Side chains at the interface of a nanobody and TusC

The target is the sulfurtransferase complex subunit TusC from Psychrosphaera.

Target sequence: MNIKSILIIHTQPAFNDLQGKEALDLSLILGSYEQDVSVVFYKQGVFQTLAHQDPESFSQKDYTSTIKALDIYDIEKVYVHTNSLVKYGLENNERLSNVLPIEHTDFLALKITLITFL

Starting nanobody, numbered sequentially along the chain: QVQLVESGGGLVQPGGSLRLSCVDSRSISRYIVYNWYRQAPGKERELVAALAYQGNTEYADSVKGRFTISRDNAKNTVYLQMRDLKPEDTAVYYCNLLDVRTMERSPWGQGTQVTVSS

A model of the two together, with the target as the first chain:
Amino acid sequence: MNIKSILIIHTQPAFNDLQGKEALDLSLILGSYEQDVSVVFYKQGVFQTLAHQDPESFSQKDYTSTIKALDIYDIEKVYVHTNSLVKYGLENNERLSNVLPIEHTDFLALKITLITFL
Amino acid sequence: QVQLVESGGGLVQPGGSLRLSCVDSRSISRYIVYNWYRQAPGKERELVAALAYQGNTEYADSVKGRFTISRDNAKNTVYLQMRDLKPEDTAVYYCNLLDVRTMERSPWGQGTQVTVSS
């Protein structure tokens, strides 16, 4: 079986966004075919990584569902882009425990090396 | 365990050129990113250039158009060709490997000093 190493970049907050759902579906499909999947929450996608959000402002259910779905499918390489967290003032917010910080230079290394989907 | 050896640094006048070399005896892997970093006194180490197996590159904005990263697979050597050098390029330059599947880095070497001064 030929395993590909793939990077999926989540750029949208989870609420009301077909692009966010498409990125999640792609991650889960590739994970279910036992591909080597890495996921990075980037730009506004970092909002999906927060542990506590105002339910009225954002879809907390969609946010929790995304991260929980990745965990259920044993996608363990789940990162949040630290520079994006800083840009939105979120560096001190509590994040879900299965999301690892990734610095910009390591994110760039993933982008230039792996098969990448936005 | 594997330590990369940097060379080719020196003293050069503004506008000059140098080519840095980094020798690595490892087998080439499609998941290895070769990086050049630099660290000026009192500053944090910063990424200068990155090269993936497929030929994709990234450069710091401050060096775009002036620096070129390349690899000679037959010699197991990664190069950083620096042109139009400026005083702000003065730093110790390090090469480093990152395996993007594991996010593990090679140990940092001694580096090679580049000094740009009239």

All structures and effects described here are predicted by a structural model and, though plausible, have not been checked by experiment.

Round 1 makes A50F/A52M/R105Q in the binder, and the modelled interaction gets much weaker. In the starting design, CDR2 residue Ala50 grazes target Ile112, Ala52 sits against target Ile112 and Thr113, and Arg105 in CDR3 forms a salt bridge with target Asp106. The variant cannot be placed reliably on the target. Crowding by two larger side chains and loss of the charge pair are both possible causes. The starting design remains the baseline, the best design so far and the one on which the next round builds.

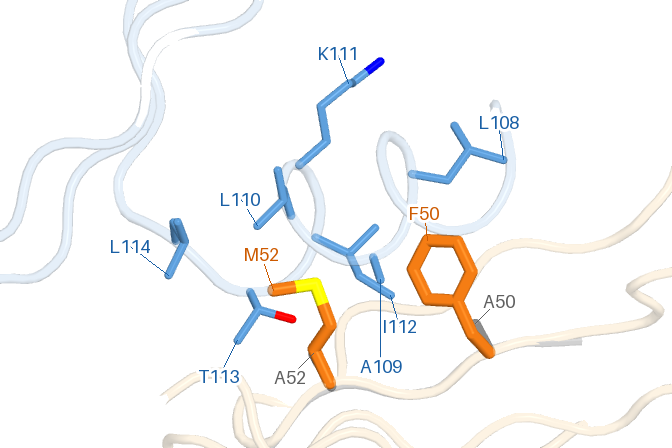
A52M and A50F, laid onto the earlier design's pose near target Ala109, Ile112 and Thr113, with old side chains gray, new ones orange and target residues blue. The close-ups each come from a single predicted structure, whose polar contacts are dashed; the description keeps to bonds found in a majority of the models.

Round 2 tries Q54N/R105K, which strengthens the modelled interaction. Gln54 in CDR2 hydrogen bonds to the backbone of target Thr113, whereas the shorter Asn54 bonds to that of target Ile112. Lys105 preserves the positive charge and the salt bridge with target Asp106, while binder Glu58 loses its contact with target Ile112. The shorter amide may fit the backbone better, but either substitution could supply the gain. Both enter the baseline.

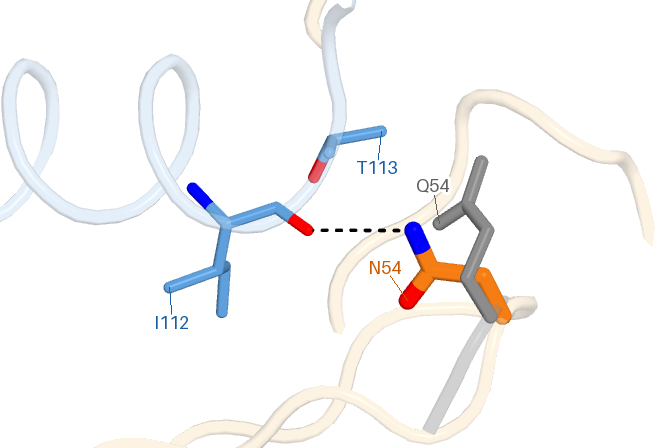
Q54N beside target Ile112 and Thr113.

With A50M in round 3, the modelled interaction gets stronger. Where Ala50 hardly reaches target Ile112, Met50 lies against target Leu108, Ala109 and Ile112. These residues form a nonpolar patch on one face of a helix, and flexible, hydrophobic methionine probably fills space that alanine leaves empty. Met50 is carried forward.

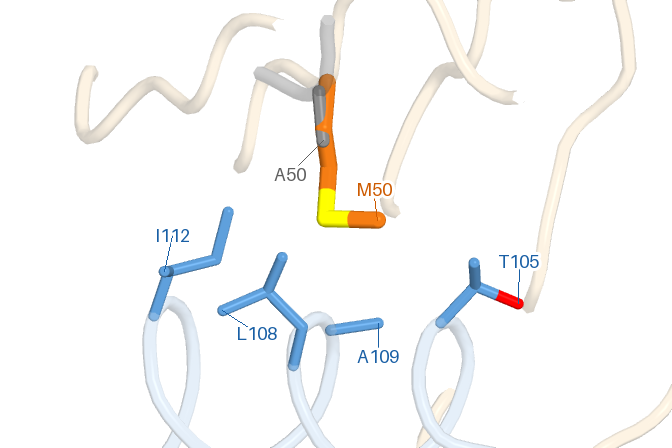
A50M with target Thr105, Leu108, Ala109 and Ile112.

Round 4 introduces E58Y in CDR2 and leaves the modelled interaction about the same. Glu58, which in this baseline again rests on target Ile112, gives way to a tyrosine on target Leu108. Binder Met50 gains contact with target Thr105, but binder Met103 loses target Leu110. The exchanges appear to cancel, and the baseline keeps Glu58.

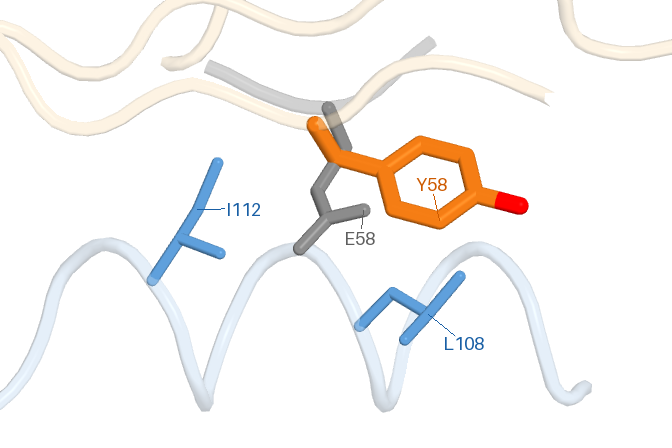
E58Y near target Leu108 and Ile112.

In round 5, E58Q/L98W makes the modelled interaction much weaker. Gln58 leaves target Ile112 and only brushes target Leu108. In CDR3, Leu98 contacts target Asp106, and Trp98 extends this to target Ala109 and Leu110. However, binder Val100 loses target Ala109, and binder Met103 shifts from target Asp106 and Leu110 to Lys77. The large ring may simply displace its neighbors. Gains elsewhere, including a hydrogen bond from binder Tyr37 to target Thr105, do not compensate, and the pair is dropped.

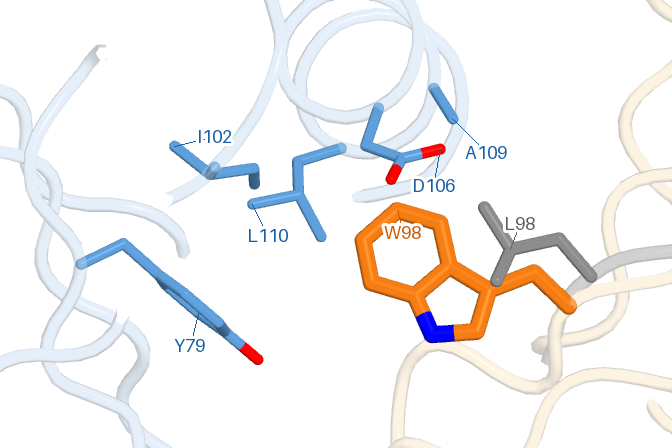
L98W among target Asp106, Ala109 and Leu110.

Round 6 brings Y53P/R101Y/E104R, and the result is a stronger modelled interaction. Tyr53 in CDR2 has no lasting target contact, but Pro53 rests on target Thr113. In CDR3, Tyr101 retains the backbone hydrogen bond of Arg101 to target Lys77 and adds packing against target Asp36. Binder position 104 makes no persistent contact as either residue. In CDR1, Arg30 gains a hydrogen bond to the backbone of target Ile3, while Tyr31 stops packing against target Ser5 and Leu114, though it hydrogen bonds to that serine. The new packing may explain the gain, but no substitution is isolated. All three join the baseline.

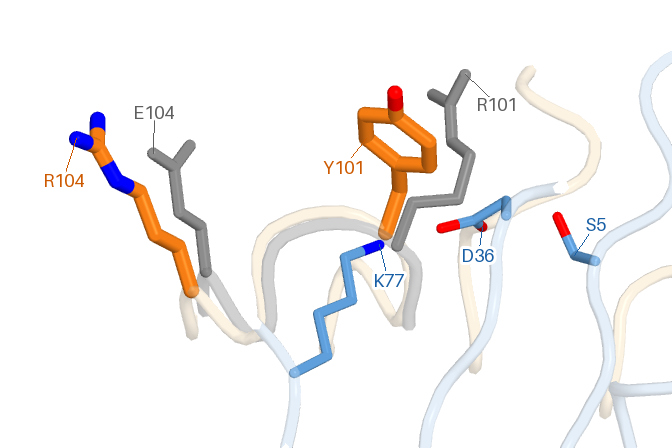
R101Y and E104R with target Ser5, Asp36 and Lys77.

Round 7 tests R30Q/V100R/K105R, and the modelled interaction weakens sharply. Gln30 loses the bond to target Ile3. Val100 sits on target Ala109, Leu110 and Thr113; Arg100 gives up the alanine, reaches target Leu114 and hydrogen bonds to target Ser5 and Thr113. Arg105 keeps the salt bridge and adds a bond to target Thr105. Meanwhile binder Val33 and Pro53 both lose target Thr113. A long, charged residue on this largely nonpolar surface may cost more in packing than its hydrogen bonds return. The baseline stands.

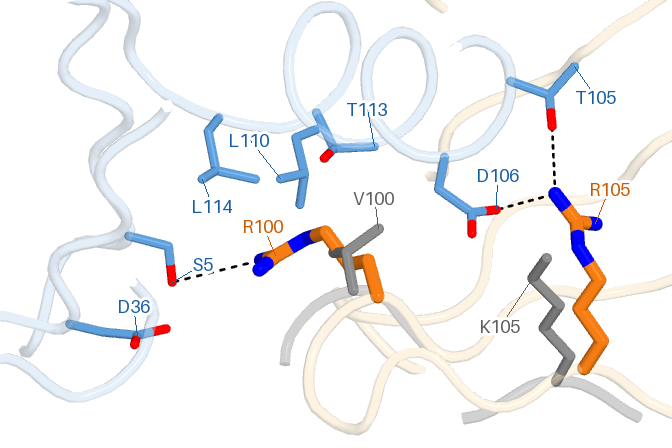
V100R and K105R with target Ser5, Thr105, Asp106, Leu110 and Thr113.

Y31V/P53T/V100Y, in round 8, gives a much weaker modelled interaction. Val31 loses the hydrogen bond to target Ser5, and Thr53 keeps little of proline's contact with target Thr113. Tyr100 leaves the helix for target Asp36 and Lys77, hydrogen bonding to the aspartate, which binder Tyr101 no longer contacts. Binder Ile32 picks up target Ala109 and Thr113, while binder Arg30 loses its bond. This suggests a broad, unfavorable rearrangement of the loops, and none of the substitutions is kept.

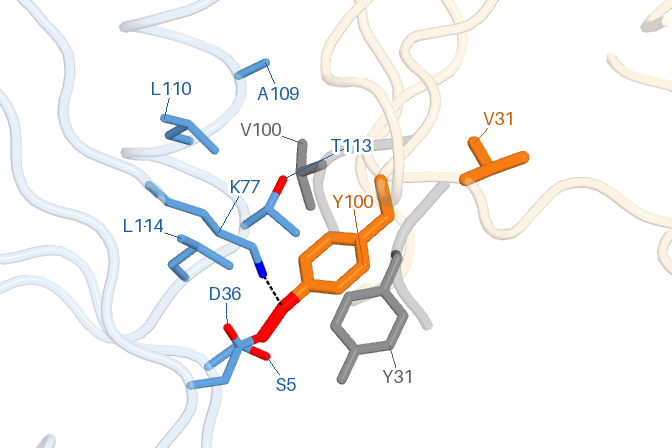
V100Y and Y31V with target Ser5, Asp36, Lys77, Ala109 and Thr113.

Round 9 makes V33R/A52G/N56R, and the modelled interaction becomes far weaker. In the baseline, Val33 of CDR1 covers target Ala109 and Thr113, and binder Ala52 meets target Ile112 and Thr113. Asn56 of CDR2 both lies against target Ile112 and bonds to its backbone. No dependable arrangement emerges for the variant, so its contacts are unknown. Two arginines may be hard to accommodate here, and glycine removes a packing methyl group. The baseline is unchanged.

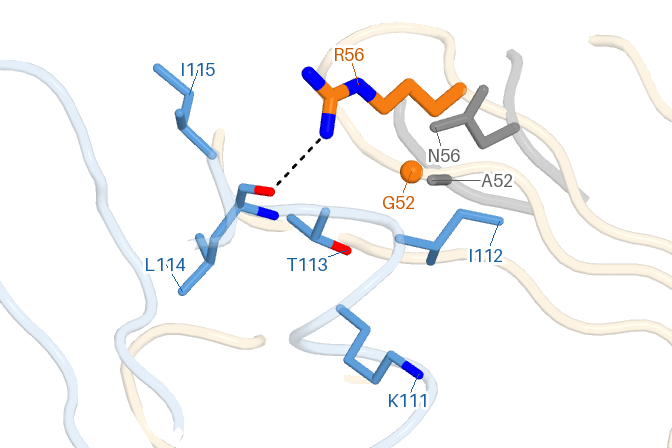
N56R and A52G near target Ile112, Thr113 and Leu114.

After T57R in round 10, the modelled interaction is essentially unchanged. Thr57 in CDR2 only skims target Ile112, and Arg57 finds no regular partner. A position so little involved can presumably leave a long, charged side chain in solvent. Thr57 stays.

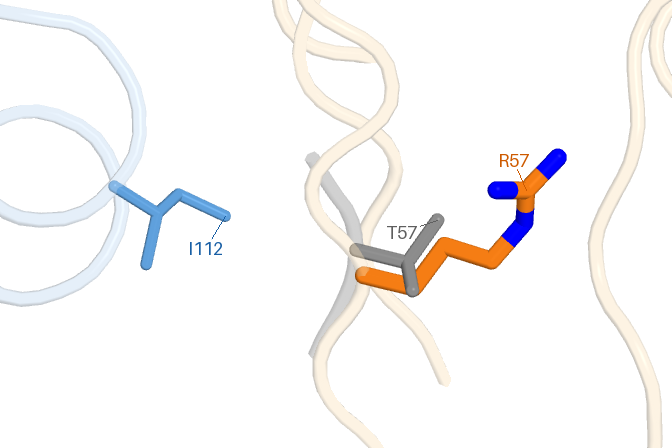
T57R beside target Ile112.

Round 11 alters CDR3 with V100L/M103L/K105G, greatly weakening the modelled interaction. Leu100 holds target Ala109 and Thr113 but loses target Leu110. Met103 spans target Ile102, Asp106 and Leu110, whereas Leu103 meets target Tyr79 and Ile102. Gly105 cannot form the salt bridge with target Asp106, and the CDR1 hydrogen bonds also disappear. Lost charge pairing and poorer coverage of target Leu110 may both matter, since even similar hydrophobic residues differ in shape. The variant is set aside.

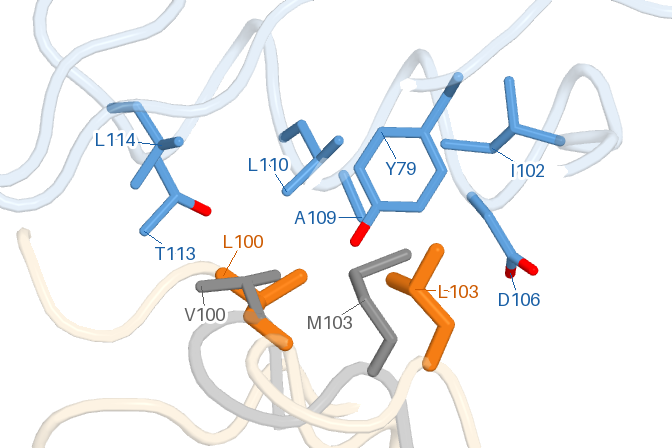
V100L and M103L with target Tyr79, Ile102, Asp106, Leu110 and Thr113.

Round 12 applies M50A/P53Y/E58Y, and the modelled interaction gets weaker. Ala50 retains only a trace of methionine's contact with the helix, and Tyr53 loses proline's hold on target Thr113. Tyr58 trades target Ile112 for Leu108, and binder Met103 again loses target Leu110. Because E58Y alone is neutral in round 4, the two reversions are the likelier cause. The baseline holds.

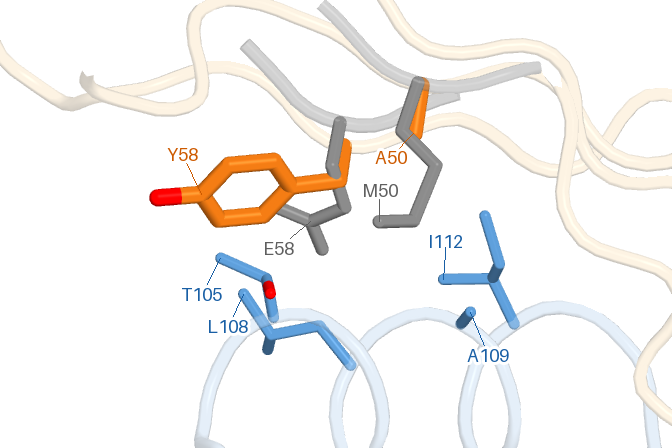
M50A and E58Y with target Leu108, Ala109 and Ile112.

With Y31N/M50A in round 13, the modelled interaction is much weaker. Asn31 does not maintain the bond to target Ser5, and Ala50 uncovers target Leu108 and Ala109. Binder Arg30 and Glu58 also lose target Ile3 and Ile112, respectively. Round 3 suggests that removing methionine accounts for part of the decline, and losing the ring at binder position 31 may add to it. Neither substitution is retained.

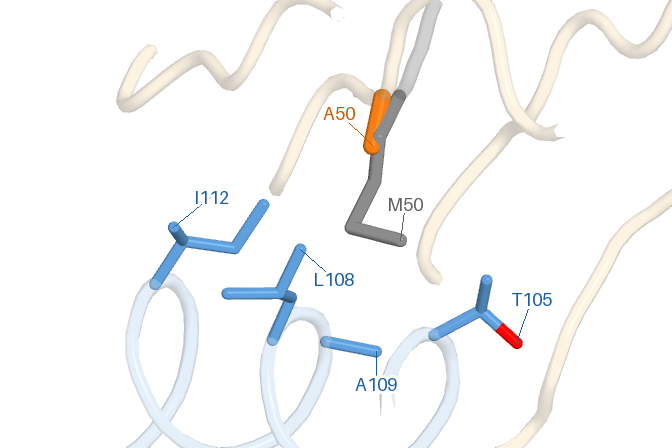
M50A facing target Thr105, Leu108, Ala109 and Ile112.

Round 14 tries Y31F/P53G, and the modelled interaction holds roughly steady. Lacking a hydroxyl, Phe31 replaces the hydrogen bond to target Ser5 with packing against that residue and target Leu114. Binder positions 53 and 33 lose target Thr113, and binder Arg30 loses target Ile3. These contacts seem dispensable here, or else the new packing offsets them. The baseline is kept.

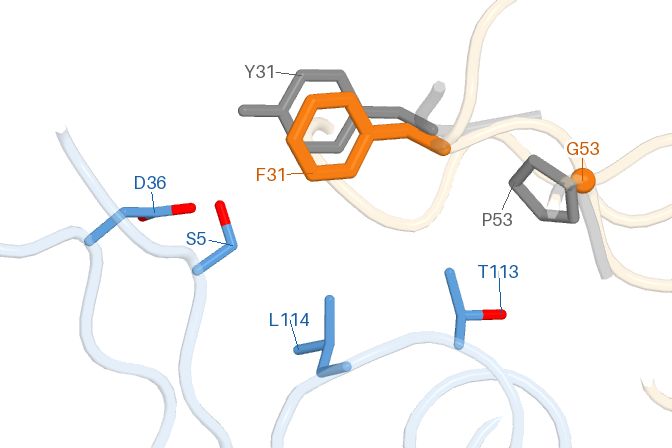
Y31F and P53G with target Ser5, Thr113 and Leu114.

Round 15 makes Y31F alone, with no appreciable change in the modelled interaction. Phe31 leans on target Ser5 instead of hydrogen bonding to it, and binder Arg30 again releases target Ile3. Neither CDR1 hydrogen bond appears essential while an aromatic ring remains. Tyr31 stays in the baseline.

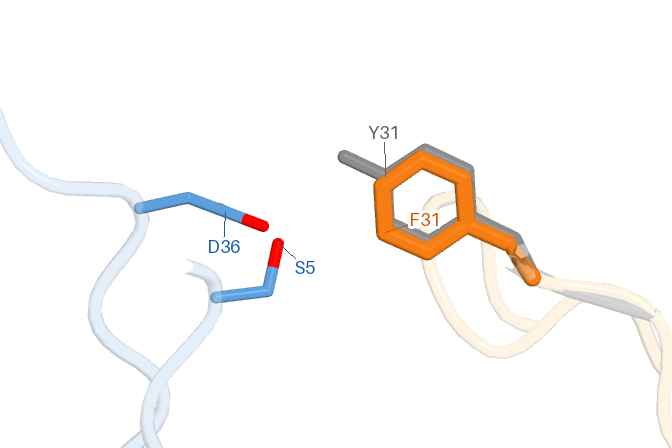
Y31F near target Ser5 and Asp36.

In round 16, M50W/Y101F leaves the modelled interaction far weaker. Met50 normally covers target Leu108, Ala109 and Ile112, and Tyr101 engages target Asp36 and Lys77, but the variant's placement is too uncertain to assign contacts. Y101F removes only a hydroxyl, so the bulky, rigid tryptophan is the likelier problem, echoing phenylalanine in round 1. Neither ring is tested alone, however. The pair is discarded.

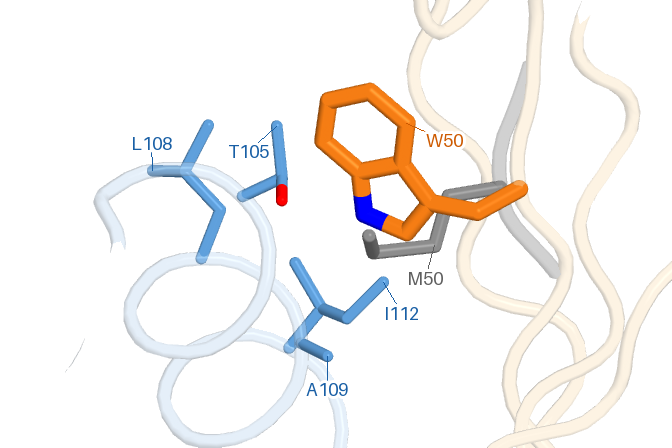
M50W with target Thr105, Leu108, Ala109 and Ile112.

Round 17 introduces N56F, and the modelled interaction gets much weaker. The phenyl side chain cannot reproduce the hydrogen bond from Asn56 to the backbone of target Ile112, and it scarcely contacts that residue. Binder Ala52 also loses target Thr113, and binder Arg30 loses target Ile3. This single substitution suggests that a compact polar group can suit a hydrophobic target residue when its backbone is available. Asn56 is retained.

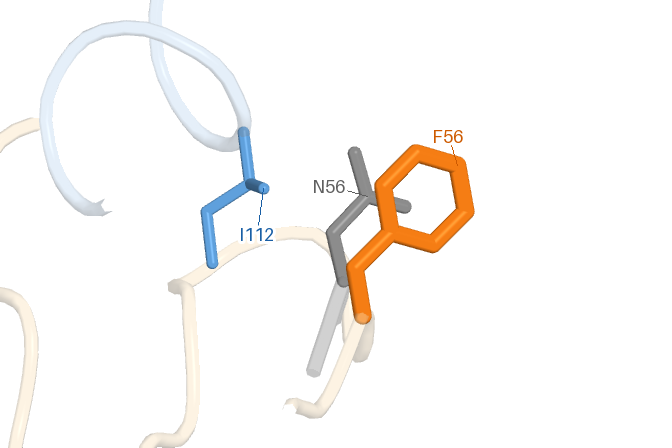
N56F next to target Ile112.

Round 18 combines M50E/V100I/Y101R, and a much weaker modelled interaction follows. Baseline Met50 and Val100 cover the target helix and Tyr101 lies against target Asp36, but the variant has no trustworthy bound structure for comparison. Burying glutamate against target Leu108, Ala109 and Ile112 would probably be costly, although the larger Ile100 and the return to Arg101 may contribute. The baseline does not change.

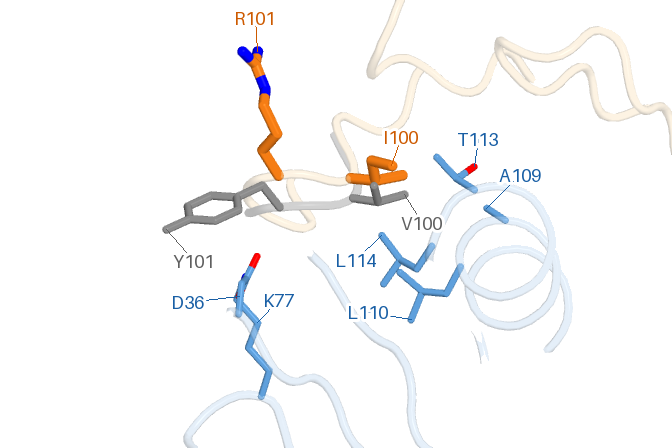
V100I and Y101R with target Asp36, Lys77, Ala109, Leu110 and Thr113.

The best design overall is the baseline from round 6, carrying A50M/Y53P/Q54N/R101Y/E104R/R105K. Its modelled interaction is much stronger than that of the starting nanobody, and its interface is predicted with confidence.

Final sequence: QVQLVESGGGLVQPGGSLRLSCVDSRSISRYIVYNWYRQAPGKERELVAMLAPNGNTEYADSVKGRFTISRDNAKNTVYLQMRDLKPEDTAVYYCNLLDVYTMRKSPWGQGTQVTVSS

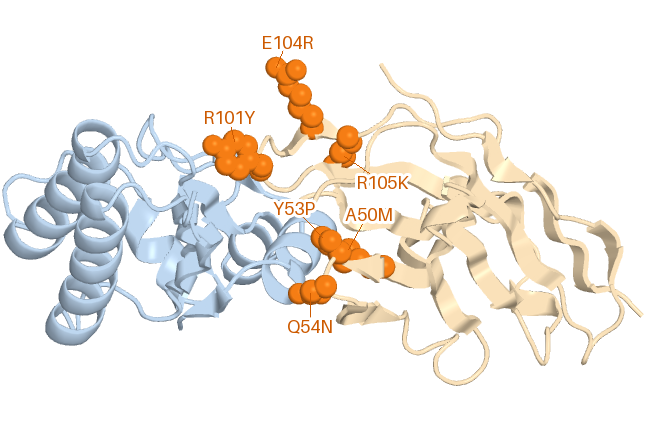
The whole final complex, with the target pale blue, the binder pale orange and side chains that differ from the start as orange spheres.

The predictions favor a binder that covers the target helix from Thr105 to Thr113 with nonpolar side chains of modest size. The clearest gain is methionine at binder position 50, against target Leu108, Ala109 and Ile112. Binder Val33, Leu47, Ala52, Leu98, Val100 and Met103 complete this surface. Around it, the favored design uses Asn54 and Asn56 to bond to the backbone of target Ile112, with the firmer evidence for Asn56. It also places a positive charge at position 105 opposite target Asp106, and tyrosine at 101 beside target Asp36 and Lys77. There is some latitude at the edges, where the binder accepts phenylalanine at 31, arginine at 57 and tyrosine at 58 without predicted gain.

The predictions disfavor phenylalanine at binder position 56 and alanine in place of Met50. On the less certain evidence of combined substitutions, they also disfavor aromatic or acidic residues at 50, larger side chains at 33, 52, 98 and 100, loss of the ring at 31, and loss of the charge at 105. They favor filling vacant space along the helix while leaving the neighboring packing intact.